Mutations in a minibinder against a bacterial GIY-YIG domain-containing protein

A tryptophan, set beside a histidine on one helix of the target, marks the site considered here. The target is a bacterial GIY-YIG domain-containing protein, and the binder is a 64-residue minibinder whose two helices both reach this pair. All structures are computed models of the complex, and all binding outcomes are predicted from them rather than measured.

Target sequence: MNTNKIIEIFKSEFEFIENKFIIIEEKINNLKASQNEFIYNPGVYIFIDNNLVIKVGRHFTNSRKRALEHIKANTRNELFEMKNLIHSHNSKVLLINLKDNQEFHWIAAVEIYLEQKLKPLIKTKRL

Starting binder sequence: MTIKEKEKKFLMHALRVLRLRKAKTVRKLIRVMKAGTDPERAERLAQRADDLQFIIDVIKNYLN

Modelled complex:
Amino acid sequence: MNTNKIIEIFKSEFEFIENKFIIIEEKINNLKASQNEFIYNPGVYIFIDNNLVIKVGRHFTNSRKRALEHIKANTRNELFEMKNLIHSHNSKVLLINLKDNQEFHWIAAVEIYLEQKLKPLIKTKRL
Amino acid sequence: MTIKEKEKKFLMHALRVLRLRKAKTVRKLIRVMKAGTDPERAERLAQRADDLQFIIDVIKNYLN
């Protein structure tokens, strides 16, 4: 599933709160150097490699920092190692970040729905 | 479906999932603590349970 389809799903299901979020799409190799004003905001992060959803997660203070920590620590299972994202030409992170640092309950709702819908290769530790 | 009904739908679903995740995390924490062989894993599980409870409380306060 590519980033455009994921964005379409988010906007369709969460239209009533879409205006509270900004969507940031970055290549993995550009994530650290991003100049986007909202890149430090809390939100949901989604890793995509070659149209495969690798991981869905959330961070209540800095979604970019948490995303980078997964790569550095090589979060992995038997199917995928996140350190490999650095070397992929088609690897991206999608950040669905709050514009304001309030209403964190929507981050939880969005993350839970999207993880169940997108079925990432590296799941939250259950199932 | 109204906006308020959509909000309640998504937040009640999230609350249900988070409560289940917390319960399983706590059960796993108890097992790891009883085994006593991996204190770092026990600490990570305890922190995860606390993080889950924080989110649960935020949702409960919003729905209240």

Binder helix 1 runs from target F16 and W106, past I112, to R126. Helix 2 lies against target F60, H105 and W106. Each candidate is made from the running best, initially the starting binder, and compared with it.

(1) F10W enlarges a binder helix 1 ring that nestles among target E13, F14, F16 and Y113. The mutation is predicted to hurt binding severely and is dropped. No reliable placement of the binder emerges, so the new contacts are unknown. The double ring of tryptophan may be too large for this mostly aromatic pocket.

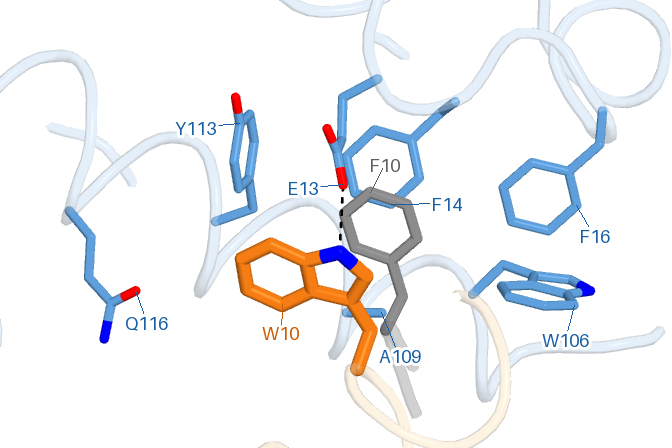
F10W among target residues including E13, F14, F16 and Y113, with the old side chain gray, the new one orange and target residues blue. Throughout, dashed lines are the polar contacts of just the one model drawn; the text counts only contacts that most of the models share.

(2) L11V/R48H shortens binder L11, which rests against target H105 and W106, and replaces R48 of helix 2, which only grazes target T124 and K125. The pair renders the binder far less potent in predicted binding and is discarded. The model settles on no arrangement of the complex. Valine may fall short of the two target rings, although the effects of the mutations cannot be separated.

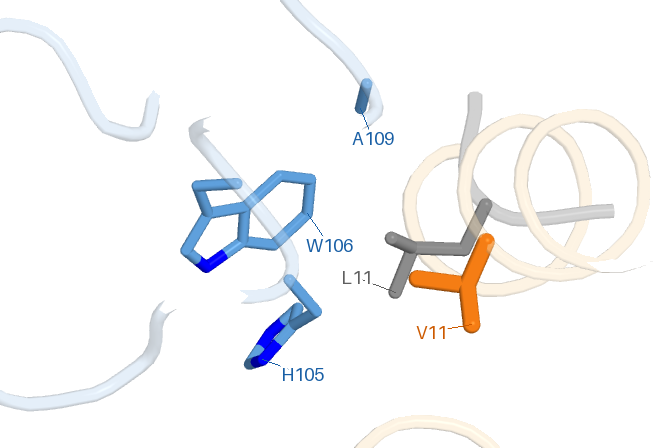
L11V beside target H105, W106 and A109.

(3) L11I changes only the binder leucine that meets target H105 and W106, substituting its isomer. Predicted binding strength is far lower than for the running best, so leucine stays. The variant has no dependable bound position. Since size and hydrophobicity are preserved, shape is the likely issue: isoleucine, like valine, branches next to the backbone and may fit poorly against these rings.

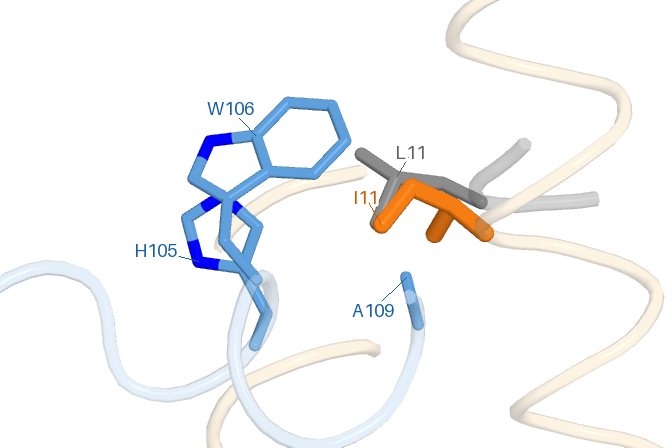
L11I beside target H105, W106 and A109.

(4) R41K exchanges one positive side chain for another at a binder helix 2 position with no lasting target contact. After the mutation, the binder is expected to bind about as before, and the running best is unchanged. Lysine also forms no persistent contact, which probably explains the indifference.

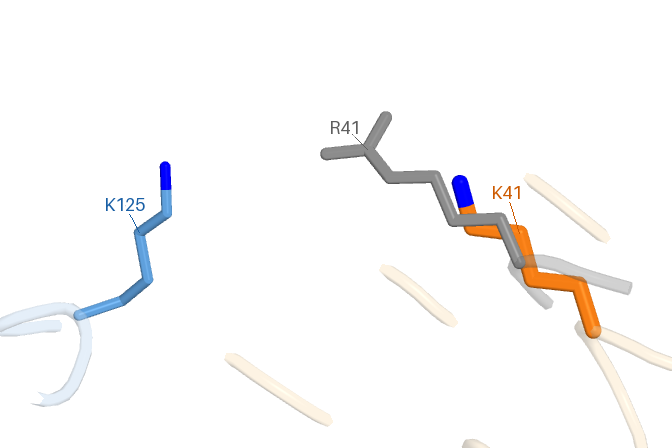
R41K, shown with target K125.

(5) E7W/L11F puts two aromatic residues on binder helix 1, where E7 touches target F16 and W106, and L11 touches target H105 and W106. The prediction: a worse binder, which is set aside. Its position on the target is uncertain. The added bulk may crowd target W106 from two positions, but neither mutation can be blamed individually.

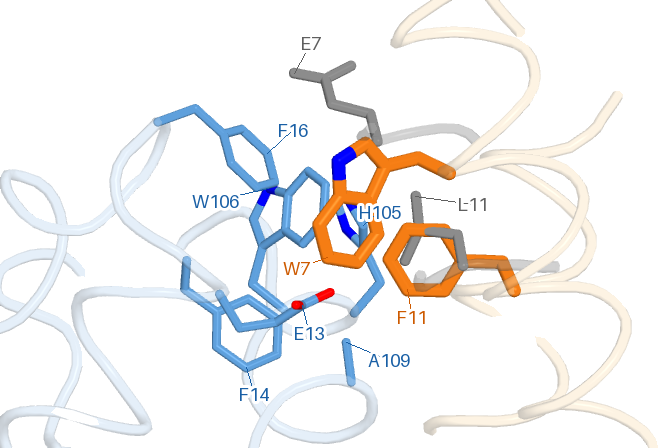
E7W/L11F with target residues including F16, H105 and W106.

(6) F10M/Y62T removes a ring from each binder helix. F10 occupies the pocket of target E13, F14, F16 and Y113, while Y62 leans on target H105 and W106. The computed verdict is greatly reduced binding, and neither mutation is kept. No trustworthy complex is available to inspect. Loss of flat aromatic packing at either position, or both, is a plausible cause.

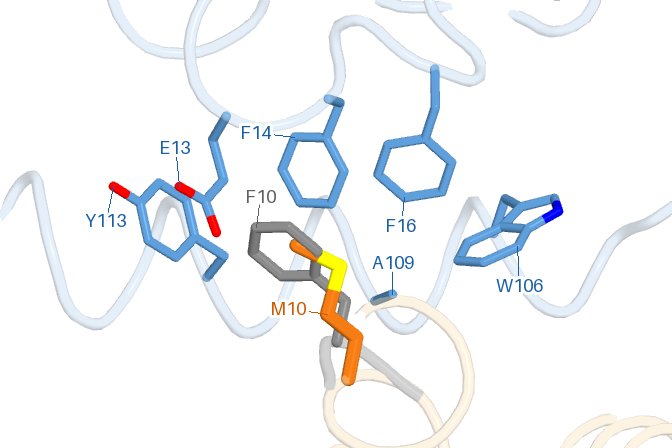
F10M with target residues including E13, F14, F16 and Y113.

(7) K24Y replaces a lysine late in binder helix 1 that lies against target R126. In the model the mutation helps binding, and the variant becomes the running best. Y24 keeps the contact with R126, and binder I55 gains one with target F104. Tyrosine probably suits this spot because it removes a positive charge beside the arginine and offers a ring on which that side chain can rest.

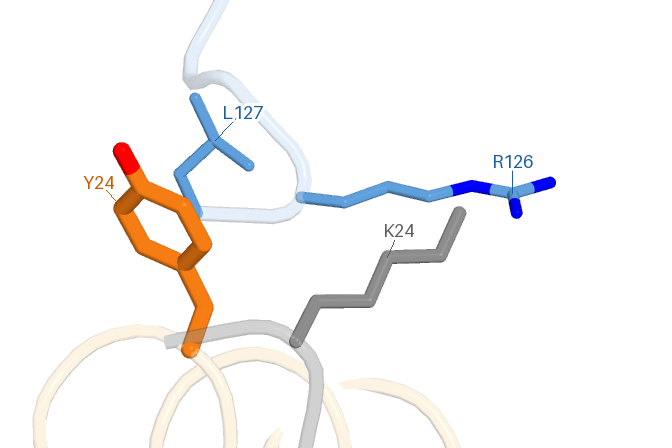
K24Y beside target R126 and L127.

(8) I59K introduces a charge on binder helix 2, where isoleucine presses against target H105. It renders the binder much less potent in computed binding and is rejected. The variant cannot be placed with confidence. A reasonable inference is that this position needs a nonpolar surface, since covering a lysine without a compensating partner is costly.

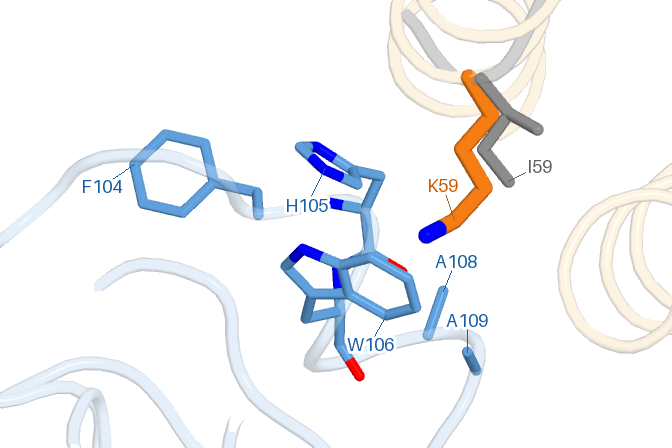
I59K laid onto the earlier design's pose, with target F104, H105, W106, A108 and A109.

(9) I55L/V58E alters two residues of binder helix 2. I55 contacts target F60, F104 and H105, and V58 contacts target H105. Modelled binding strength is far higher than for the running best, and both mutations are carried forward. L55 now sits among target R58, F60, F104 and A108, while binder E58 stays on H105. Binder D51 and F54 also reach target F60, although binder A14 loses target A109 and binder R48 approaches the like-charged target R58. Leucine may seat the helix better, and glutamate may complement the histidine, but the gain belongs to the pair.

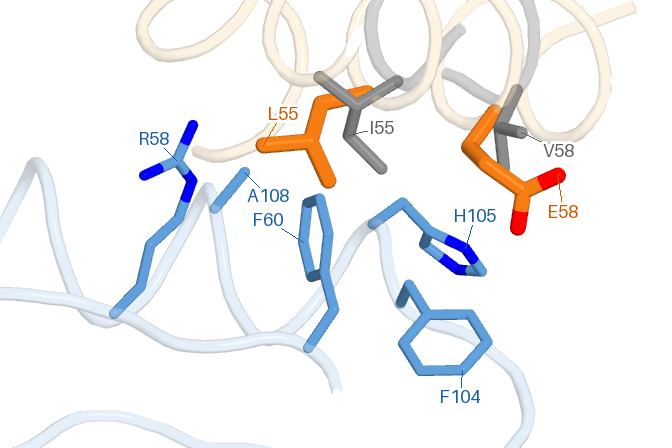
I55L/V58E with target R58, F60, F104, H105 and A108.

(10) L52D places an acid on binder helix 2, where leucine only brushes target R58. After the mutation, the binder is predicted to bind tighter and becomes the running best. D52 forms a salt bridge with that arginine, the likely source of the gain, and binder R48 no longer lies close to it. Binder A14 now meets target A108, and binder L20 contacts target R126 and makes a backbone-to-backbone hydrogen bond with target L127. Binder H13 loses its packing against target Q116.

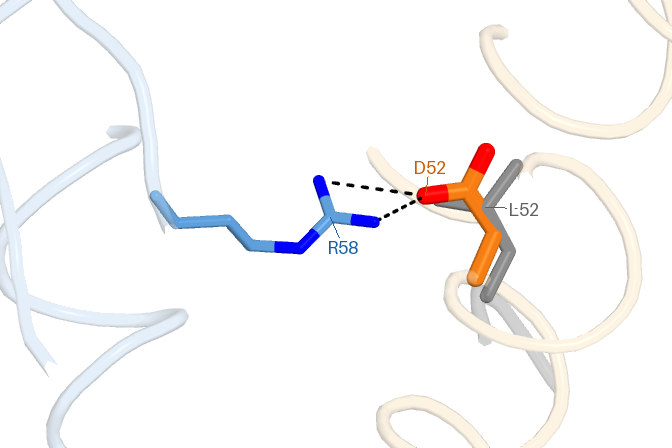
L52D beside target R58.

(11) A14F/Y62H enlarges binder A14, which faces target A108 from helix 1, and shrinks the ring of Y62, which touches target H105 and W106. The prediction: a much worse binder, not retained. No credible bound arrangement is found. Phenylalanine may wedge the closely spaced helices apart, and histidine may cover the target rings less well, but their shares are unresolved.

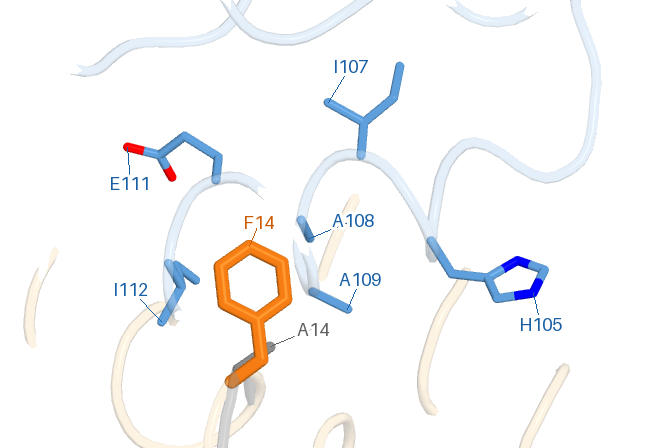
A14F laid onto the earlier design's pose, with target residues including A108, A109 and I112.

(12) F10H substitutes a smaller, more polar ring for the binder phenylalanine amid target E13, F14, F16 and Y113. The modelled verdict is essentially unchanged binding, so F10 remains. Histidine keeps the same neighbors and adds a hydrogen bond to E13, which may offset its lower hydrophobicity. Taken with F10W, this suggests that the pocket is sized for a single ring.

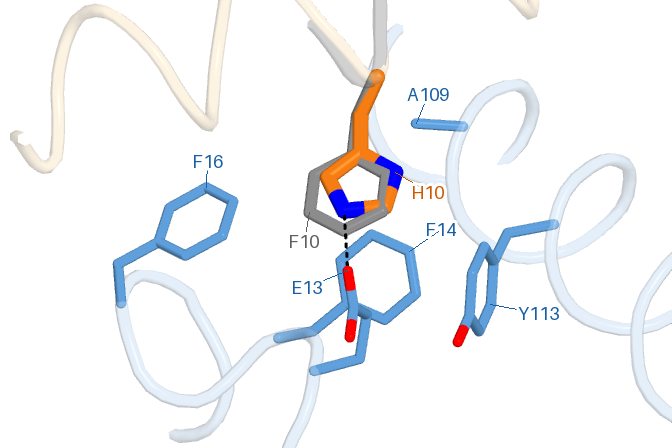
F10H with target E13, F14, F16, A109 and Y113.

(13) L55Y puts a large ring in place of the binder leucine lodged among target R58, F60, F104 and A108. The mutation is computed to hurt binding and is dropped. Tyrosine retains R58, F104 and A108, but both it and binder D51 lose touch with target F60. Binder A14 also shifts from target A108 to A109. The longer, rigid side chain probably nudges helix 2 away from F60.

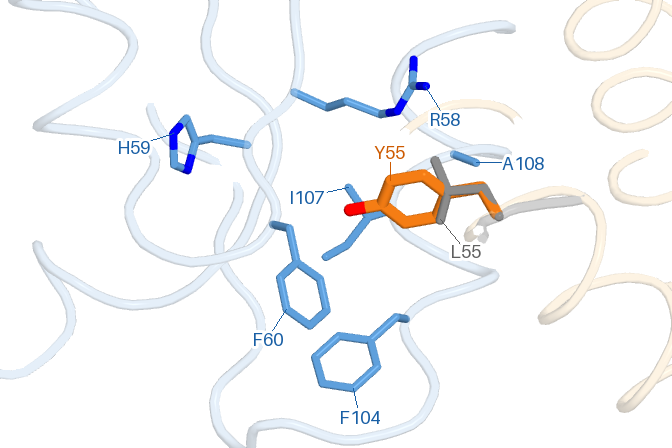
L55Y with target residues including R58, F60, F104 and A108.

(14) L20F/L55K changes two binder leucines. L20 adjoins target R126 and hydrogen-bonds through its backbone to target L127, while L55 contacts target R58, F60, F104 and A108. The pair renders the binder far less potent in predicted binding and is discarded. The modelled complex is too uncertain to show contacts. Lysine would plausibly be unwelcome in a nonpolar patch beside an arginine, though L20F may also contribute.

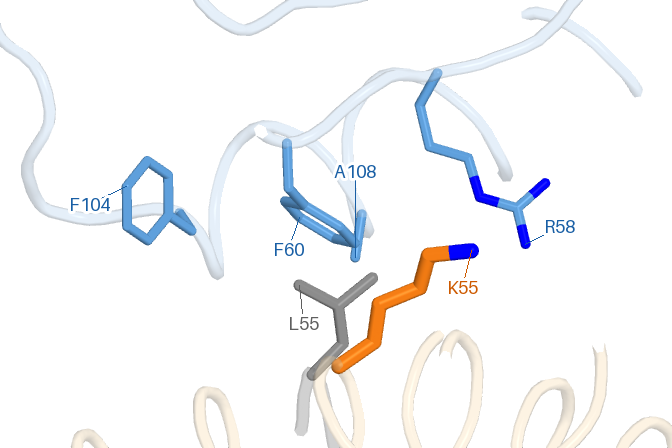
L55K with target R58, F60, F104 and A108.

(15) A14Y, made alone, replaces the binder alanine that touches target A108. Expected binding strength is far lower than for the running best, and alanine stays. The model gives no reliable placement. The result supports the inference that there is no room for a ring against this target helix, which would also fit A14F/Y62H.

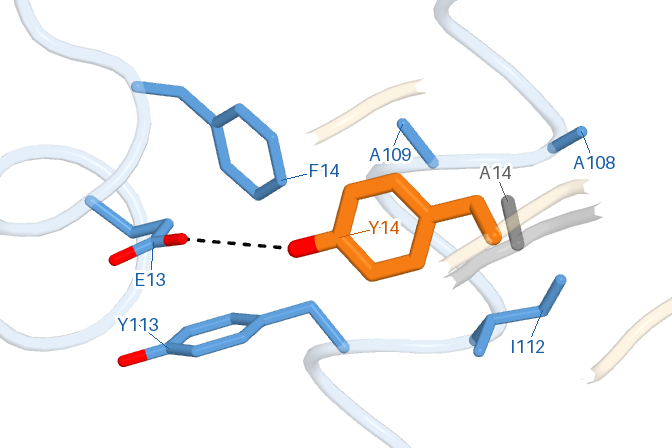
A14Y with target residues including A108, A109, I112 and Y113.

(16) K6R preserves the charge of a lysine early in binder helix 1 that lies along target F16. After the mutation, the binder is predicted to bind much as before, and K6 is kept. Arginine hydrogen-bonds to the backbone of target E13 instead of resting on F16, apparently trading one modest interaction for another.

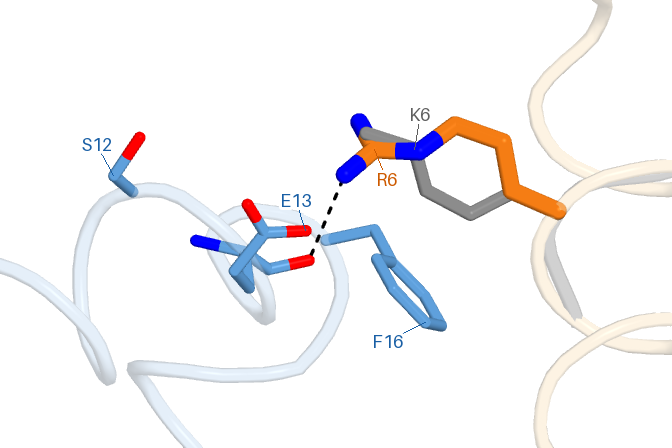
K6R with target S12, E13 and F16.

(17) R27I exchanges a binder helix 1 arginine that touches target L127 for a nonpolar residue. The prediction: no appreciable change in binding, so the running best stands. Isoleucine also touches L127, suggesting that this peripheral contact does not depend on charge.

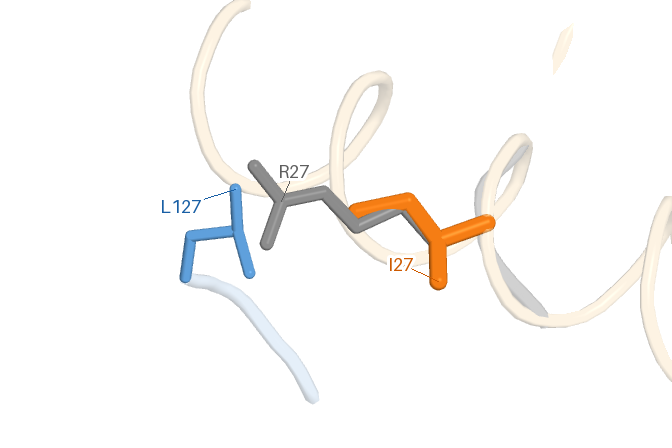
R27I beside target L127.

The overall best is candidate 10, which carries K24Y/L52D/I55L/V58E and is predicted to bind far better than the starting binder.

Final binder sequence: MTIKEKEKKFLMHALRVLRLRKAYTVRKLIRVMKAGTDPERAERLAQRADDDQFLIDEIKNYLN

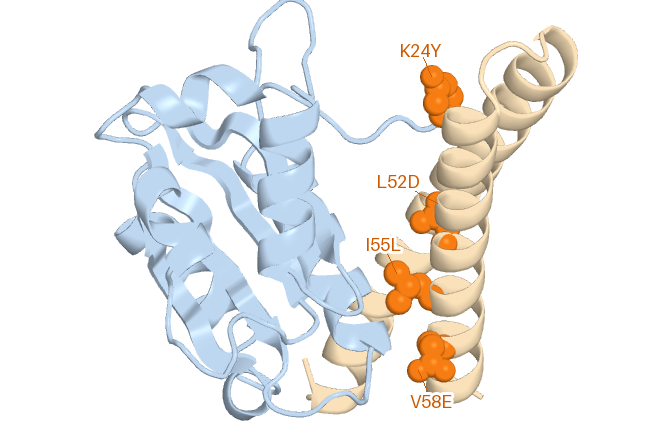
The whole final complex, with the target pale blue, the binder pale orange and the side chains that differ from the start as orange spheres.

The predictions favor a binder with a closely fitted, largely nonpolar center. On helix 1, they favor a single ring, phenylalanine or histidine, at position 10 among target F14, F16 and Y113, leucine at 11 against target H105 and W106, and a small residue at 14 facing target A108. On helix 2, they favor leucine at 55 between target F60 and F104, introduced together with glutamate at 58, and a nonpolar residue at 59 against target H105. Binder Y62 is reasonably retained, although it is only mutated in pairs.

Around this center, the predictions favor side chains that complement the target's arginines: an acid at binder position 52 for R58, and tyrosine at 24 for R126. The final model also places binder V17 and L18 on target I112 and binder R21 in salt bridges with target E111 and E115, though these positions are untested. Binder positions 6, 27 and 41 tolerate the substitutions tried. The predictions disfavor large rings at 14 and 55, tryptophan at 10, branching next to the backbone at 11, and lysine at 59 and probably at 55.